# Nanobody replacements at a helical face of FlaF

## The starting design

The target is the flagellar protein FlaF from Roseospira, possibly a single domain of it, and the binder is a nanobody.

Target sequence: MTPDDASRPTPPSTAEDDATALARVAVVLSSARESGDPVALDSALDLNLYLWVGIRTLVRRPDNALPPEVKDNLLHLSAYVARKCVHERATLDDADIGTLINANLQIAEGLLEGQLGAASAPV

Starting nanobody: EVQLQASGGGLVQAGGSLRLSCAASRSDIVFISMGWYRQAPGKQRELVASIIIDGTTNYPDSVKGRFAISRDNAENTVYLQMNSLKPEDTAVYYCNTRTLLVRSFWGQGTQVTVSS

Structure prediction before any mutation:
Amino acid sequence: MTPDDASRPTPPSTAEDDATALARVAVVLSSARESGDPVALDSALDLNLYLWVGIRTLVRRPDNALPPEVKDNLLHLSAYVARKCVHERATLDDADIGTLINANLQIAEGLLEGQLGAASAPV
Amino acid sequence: EVQLQASGGGLVQAGGSLRLSCAASRSDIVFISMGWYRQAPGKQRELVASIIIDGTTNYPDSVKGRFAISRDNAENTVYLQMNSLKPEDTAVYYCNTRTLLVRSFWGQGTQVTVSS
């Protein structure tokens, strides 16, 4: 396999890939919270924001096949993430961070159980 | 599996105030929306207030300006502050929640009675 083949070793992201990304960011957020390190928390919040900006972009694509109610929920959740990770970062409390972590895990669980990613494909 | 425990109802004179609360049994569940509905005898259940995780609220004209909905993520609880109560606000009030995974849960209801 050439380096170009390695740069594209798999097809577009799967539900398992998306779930892994969400879970990894949830772990990074959780570790940063437990550490008490404000630099680690800043980095974790930036990472979570970047993840959710990407999710919003994918949900808004005309060819996205997710059910309309699920798309709407993800758009509302992305707005919450932006509000907390950008606009209210200086005043975040432990409950806010917990909500960010739990939201990522809840979406990841839904993807692995086929509740979100199986909208268009029975199998 | 998610249970909603509503409280705060009762008897109050017109012009008075009540605060309803509804706590979810699971603090680890994220709800995309939380809200309150009411049903008076002989009437259809109607939305009273809703709040979405991004802070968007919605109220029908009949309660706008008198009722205020809020949510507490730490307690996974939704509140309804009801001010300037009128006899026509008399109803059973039900809390409702909706998860990120499109599941809906309802509380048992709490009676609010406003005497003239």

The nanobody sets all three binding loops against FlaF's helices. Residues are numbered sequentially along each chain, not by an antibody scheme. In CDR1, Val30 meets target Asn102, Ala103 and Gln106, while Ile32 lies against target Asn73 and His76. In CDR2, Ile52 and Asp54 contact target His76, and Ile53 covers target Leu77 and Tyr80. In CDR3, Arg98 forms a salt bridge with target Glu69, Leu100 sits among target Leu77, Ala103, Gln106 and Ile107, and Leu101 reaches target Gly110 and Leu116.

Every structure and binding outcome here is computed, and none is measured. Each step makes replacements in the nanobody and is compared with the baseline, the highest-ranked design up to that point.

## CDR3 and neighboring CDR1

Step 1 puts phenylalanine in place of Val102, and predicted binding is greatly reduced. The valine rests against target Glu69, whereas the variant has no reliable docked position. A large ring may be hard to accommodate beside this acidic side chain.

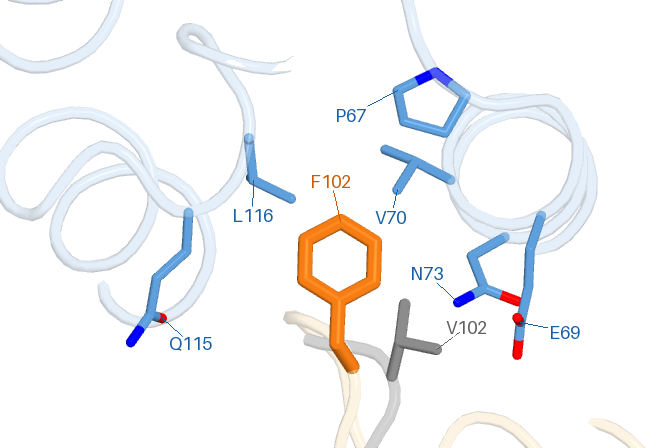
Phenylalanine in place of Val102, overlaid on the baseline pose near target Glu69, Val70 and Asn73, with the old side chain gray, the new one orange and target residues blue. These views use one predicted model apiece and draw its polar contacts as dashes; only those that persist from model to model count as bonds in the text.

With histidine in place of Leu101, step 2 ranks lower. The leucine lies over target Gly110 and Leu116, and the histidine variant cannot be placed with confidence. This nonpolar patch probably offers little to a polar ring.

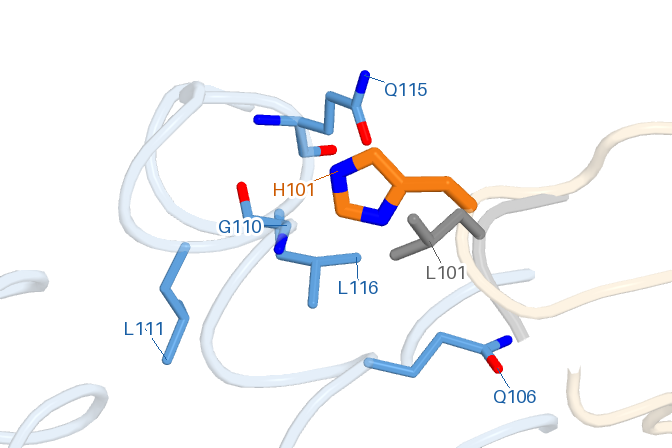
Histidine in place of Leu101, overlaid on the baseline pose near target Gly110, Gln115 and Leu116.

Methionine in place of Ile32, in step 3, makes the modelled interaction much weaker. The isoleucine contacts target Asn73 and His76, but the variant's placement is uncertain. Both side chains are hydrophobic, so shape may matter: methionine is longer, more flexible and unbranched.

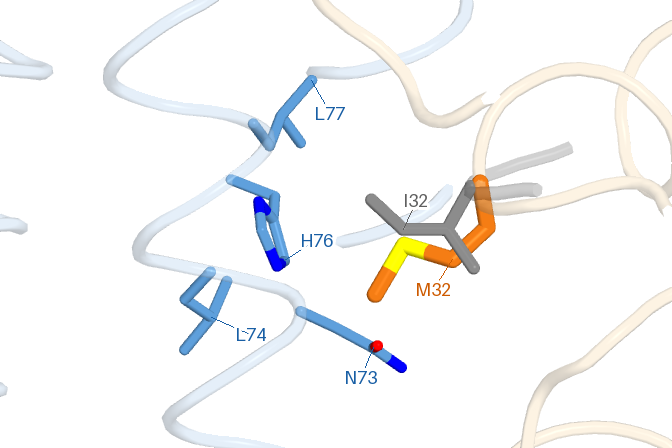
Methionine in place of Ile32, overlaid on the baseline pose near target Asn73, His76 and Leu77.

Step 4 introduces glycine in place of Val102, and predicted binding is improved. The position gives up its contact with target Glu69, and the backbone of binder Leu100 loses its hydrogen bond to target Asn73. Meanwhile, binder Asp28 gains backbone hydrogen bonds to target Asn102 and Gln106. Removing the side chain may let the loops settle differently, which also fits the poor tolerance of phenylalanine. Gly102 enters the baseline.

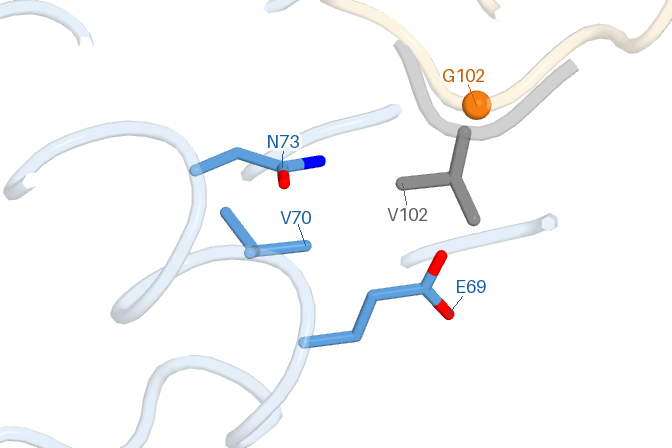
Glycine in place of Val102, near target Glu69, Val70 and Asn73.

In step 5, phenylalanine in place of Leu101 leaves predicted binding essentially unchanged. The leucine now touches only target Gly110, and the ring adds target Ile107 and Leu116. Binder Leu100 regains its hydrogen bond to target Asn73 but leaves target Ala103 and Gln106, while binder Asp54 leaves target Tyr80. These changes may cancel. The baseline keeps leucine.

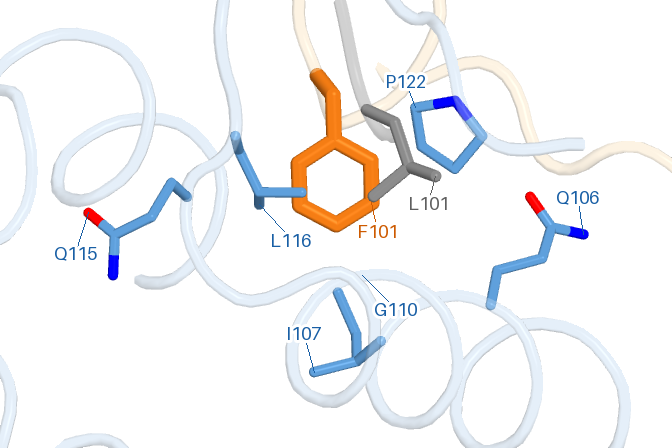
Phenylalanine in place of Leu101, near target Ile107, Gly110 and Leu116.

## The face from Tyr80 to Gln106 on FlaF

Step 6 combines phenylalanine in place of Ile53 with valine in place of Leu100, and ranks far lower. Phe53 keeps target Leu77 and Tyr80 and adds target Thr99, but loses a backbone hydrogen bond to target Arg83. Val100 trades target Ala103 and Gln106 for Asn73 and Leu74. The nanobody shifts, breaking the hydrogen bonds of its Asp28. Either replacement, or both, could be responsible.

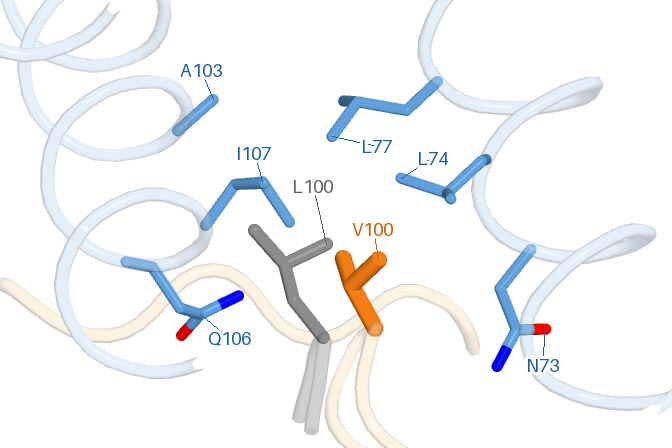
Valine in place of Leu100, among target Asn73, Leu74, Leu77 and Ile107.

Aspartate in place of Val30, in step 7, is predicted to diminish binding sharply. The valine fits against target Thr99, Asn102, Ala103 and Gln106, with a backbone hydrogen bond to the last. No dependable arrangement emerges for the variant, plausibly because a charge is costly to bury in this spot.

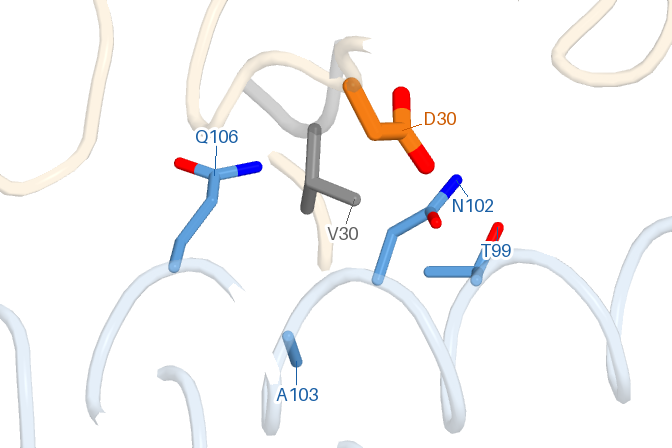
Aspartate in place of Val30, overlaid on the baseline pose near target Thr99, Asn102, Ala103 and Gln106.

Step 8 tries glutamine in place of Val30, and the modelled interaction gets much weaker. The docking is again uncertain. Since glutamine is neutral, charge alone cannot account for both results. The site appears to prefer a compact nonpolar group despite its partly polar rim.

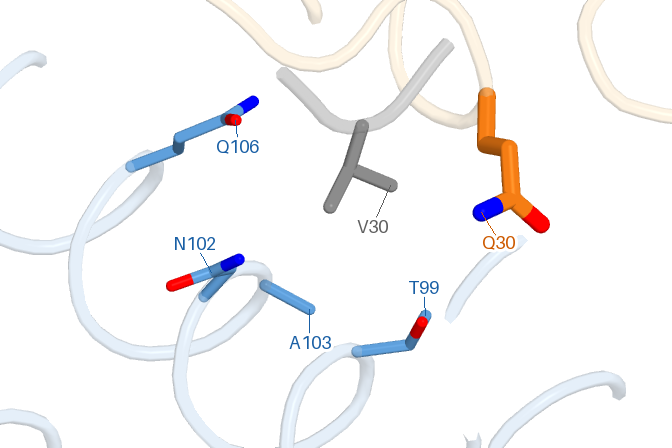
Glutamine in place of Val30, overlaid on the baseline pose near target Thr99, Asn102, Ala103 and Gln106.

Tyrosine in place of Asp54 ranks far lower in step 9. The aspartate hydrogen-bonds to target His76 and lies against Ala79 and Tyr80. The tyrosine keeps Ala79 and reaches target Arg83, forming a backbone hydrogen bond there, but abandons His76 and Tyr80. Backbone hydrogen bonds from binder Asp28 to target Gln106 and binder Ile53 to target Arg83 also disappear. The ring seems a poor substitute for a short polar partner to His76.

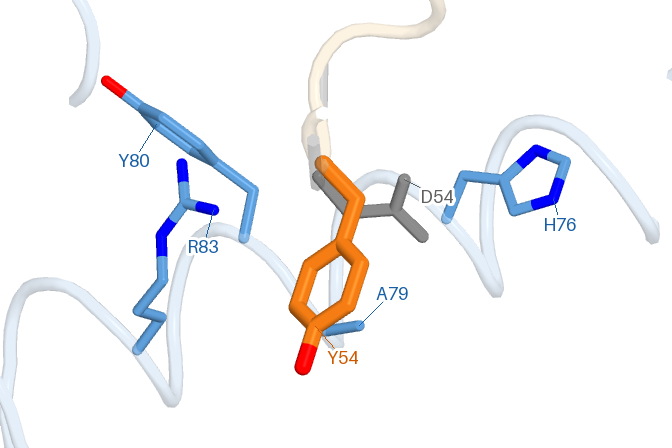
Tyrosine in place of Asp54, near target His76, Ala79, Tyr80 and Arg83.

## The flanks of CDR3

Step 10 puts aspartate in place of both Thr99 and Ser104 of the nanobody, and is predicted to boost binding. Neither position touches the target consistently before or after, so contacts do not explain the gain. Loop shape or overall charge could contribute, and the two effects cannot be separated. Both aspartates join the baseline.

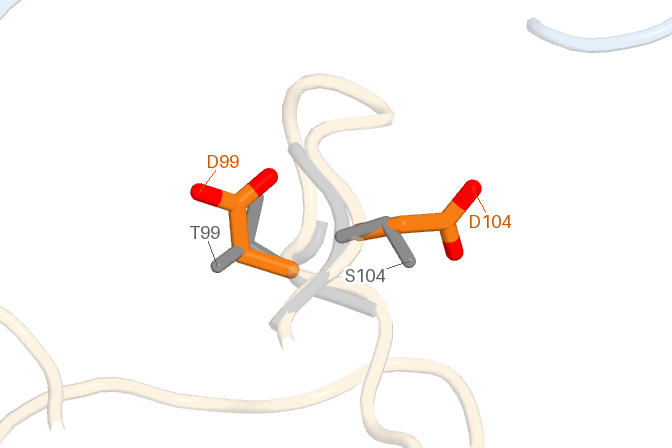
Aspartates in place of binder Thr99 and Ser104, with no target residue close enough to be drawn.

## CDR1 and CDR2

In step 11, leucine in place of Val30 and histidine in place of Ile53 together reduce predicted binding greatly. The variant has no well-defined position on FlaF. Leucine may crowd the valine's site around target Ala103, and histidine brings polarity to the isoleucine's site on target Leu77 and Tyr80. The pair does not reveal which matters more.

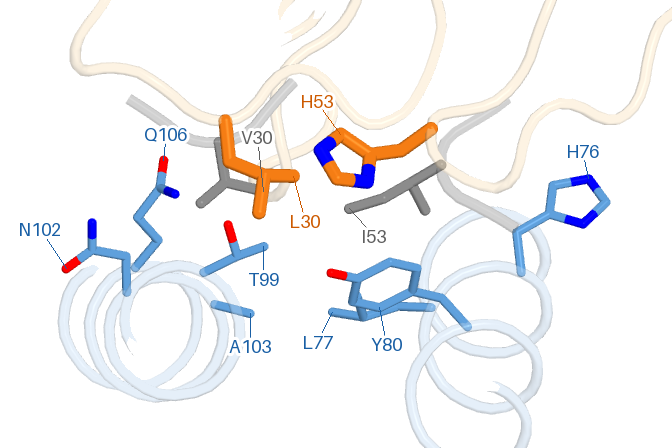
Leucine in place of Val30 and histidine in place of Ile53, overlaid on the baseline pose near target Leu77, Tyr80, Ala103 and Gln106.

With tyrosine in place of Ile52, in step 12, the modelled interaction gets stronger. Both side chains lie against target His76, but the aromatic ring may give the histidine a broader surface to rest on. Binder Thr56 now contacts His76 too, while binder Leu101 lets go of target Leu116. Tyr52 is carried forward.

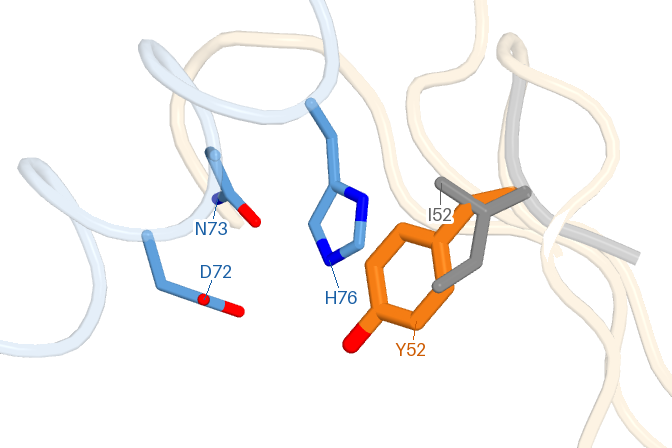
Tyrosine in place of Ile52, near target Asp72, Asn73 and His76.

Step 13, leucine in place of Ile32, ranks lower. In this baseline the isoleucine touches target Asn73 and Leu77, whereas leucine keeps only Asn73. Together with the methionine result, this suggests that branching close to the backbone helps fill the site.

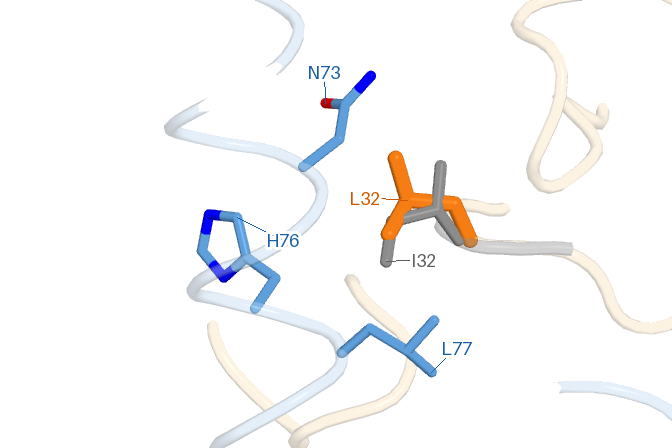
Leucine in place of Ile32, near target Asn73, His76 and Leu77.

## Across the three loops

Step 14 pairs leucine in place of Ile29 with lysine in place of Leu100, and predicted binding is strongly reduced. Binder position 29 only grazes target Gln106 in either form. Lys100 keeps target Ile107 and gains Gln106 and a backbone hydrogen bond to Asn73, but loses Leu77 and Ala103. Binder Leu101 moves from target Gly110 to Gln115 and Leu116, and binder Val30 leaves target Thr99. A charge in a hydrophobic site is the likelier cause, although it is not tested alone.

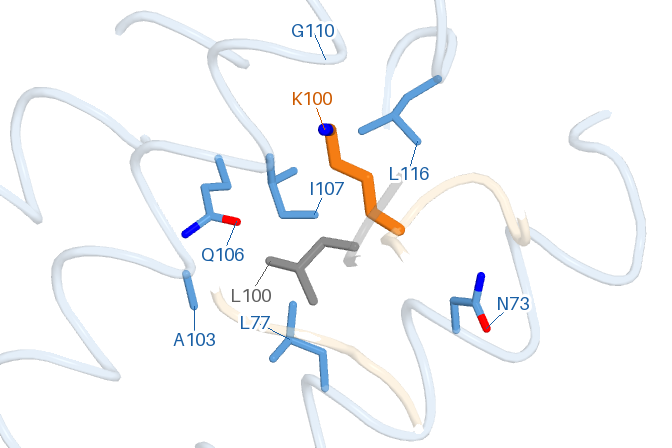
Lysine in place of Leu100, near target Asn73, Leu77, Ala103, Gln106 and Ile107.

Step 15 returns to tyrosine in place of Asp54, and the modelled interaction gets far weaker. In the present baseline, the aspartate contacts target His76, Ala79 and Tyr80, hydrogen-bonding to His76 and, through the backbone, to Arg83. This time the variant cannot be docked reliably. The loss in two backgrounds supports a need for a small polar residue here.

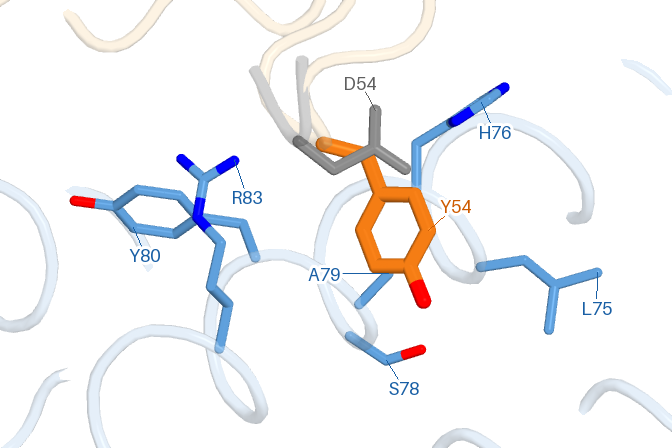
Tyrosine in place of Asp54, overlaid on the baseline pose near target His76, Ala79, Tyr80 and Arg83.

Phenylalanine in place of Leu101, revisited in step 16, ranks about level with the baseline. The ring keeps target Gly110 and adds Gln106 and Gln115, while binder Val30 loses target Thr99. This edge of the interface seems to accept either hydrophobic side chain without rewarding the larger one. Leucine stays.

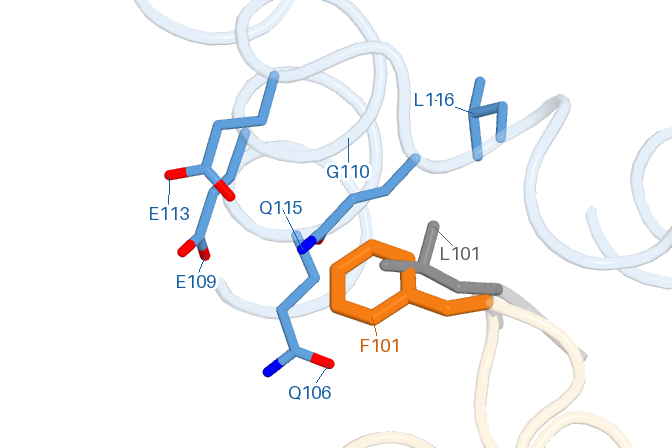
Phenylalanine in place of Leu101, near target Gln106, Gly110 and Gln115.

In step 17, asparagine in place of Ile53 is predicted to diminish binding substantially. The isoleucine spans target Leu77 and Tyr80. Asparagine keeps Tyr80 and gains a backbone hydrogen bond to target Arg83, but loses Leu77. The new bond apparently cannot make up for the missing hydrophobic contact.

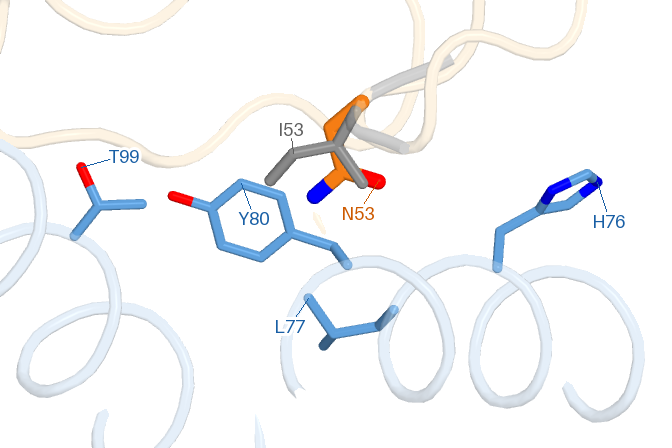
Asparagine in place of Ile53, near target His76, Leu77 and Tyr80.

Step 18 puts aspartate in place of Tyr52 and ranks far lower. Asp52 still touches target His76 and now hydrogen-bonds to it, but binder Asp54 loses both its bond and its packing there. Binder Asp28 loses its bond to target Asn102, while binder Leu100 and Leu101 gain target Gln106 and Leu116, respectively. The two nearby aspartates may compete for one histidine, whereas isoleucine and tyrosine leave it available to Asp54.

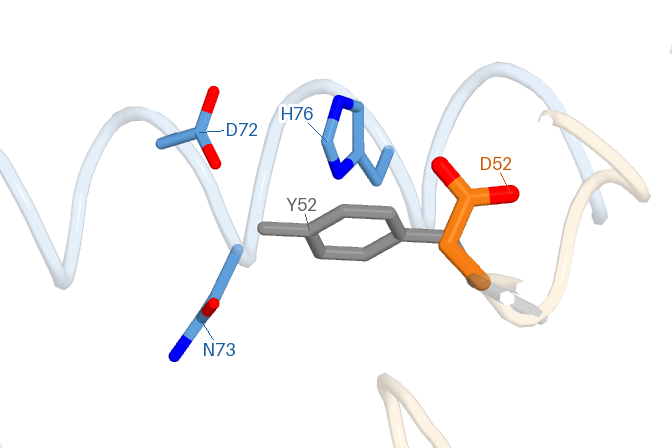
Aspartate in place of Tyr52, near target Asp72, Asn73 and His76.

## The resulting interface

The best design is the baseline from step 12, carrying Tyr52, Asp99, Gly102 and Asp104. It ranks far higher than the starting nanobody, and its interface is predicted with confidence.

Final nanobody: EVQLQASGGGLVQAGGSLRLSCAASRSDIVFISMGWYRQAPGKQRELVASIYIDGTTNYPDSVKGRFAISRDNAENTVYLQMNSLKPEDTAVYYCNTRDLLGRDFWGQGTQVTVSS

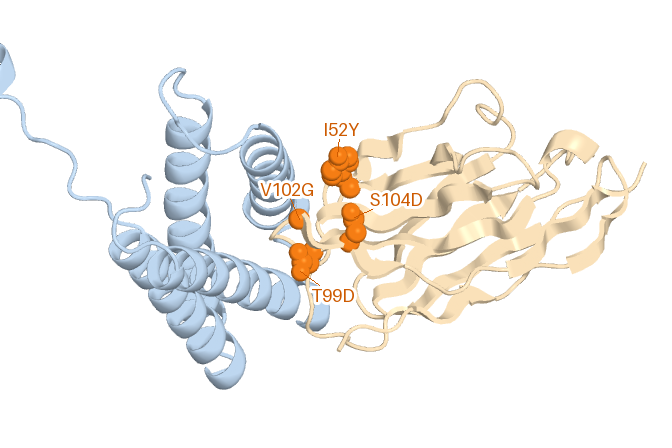
The final complex, with FlaF pale blue, the nanobody pale orange and side chains that differ from the start as orange spheres.

## What FlaF favors in a binder

The predictions favor a closely fitted hydrophobic center. Binder Val30 sits by target Ala103, while binder Ile32, Ile53 and Leu100 surround target Leu77, with Ile53 extending to Tyr80 and Leu100 to Ile107. The evidence for leucine at binder position 100 is less direct, since it is replaced only in pairs.

At target His76, the predictions favor an aromatic side chain at binder position 52 and a hydrogen-bonding aspartate at 54. Backbone hydrogen bonds at binder Asp28 and Val30 hold CDR1 against target Asn102 and Gln106. Binder Arg98 retains its salt bridge to target Glu69, though its contribution is untested. Elsewhere in CDR3, leucine and phenylalanine serve about equally at 101, glycine is preferred at 102, and aspartates at 99 and 104 are favored as a pair.

On the binder, the modelled results argue against polar side chains at 30, 53 and 101, methionine or leucine at 32, aspartate at 52, and large rings at 54 and 102. An added contact or hydrogen bond is unlikely to help if it displaces the packing already there.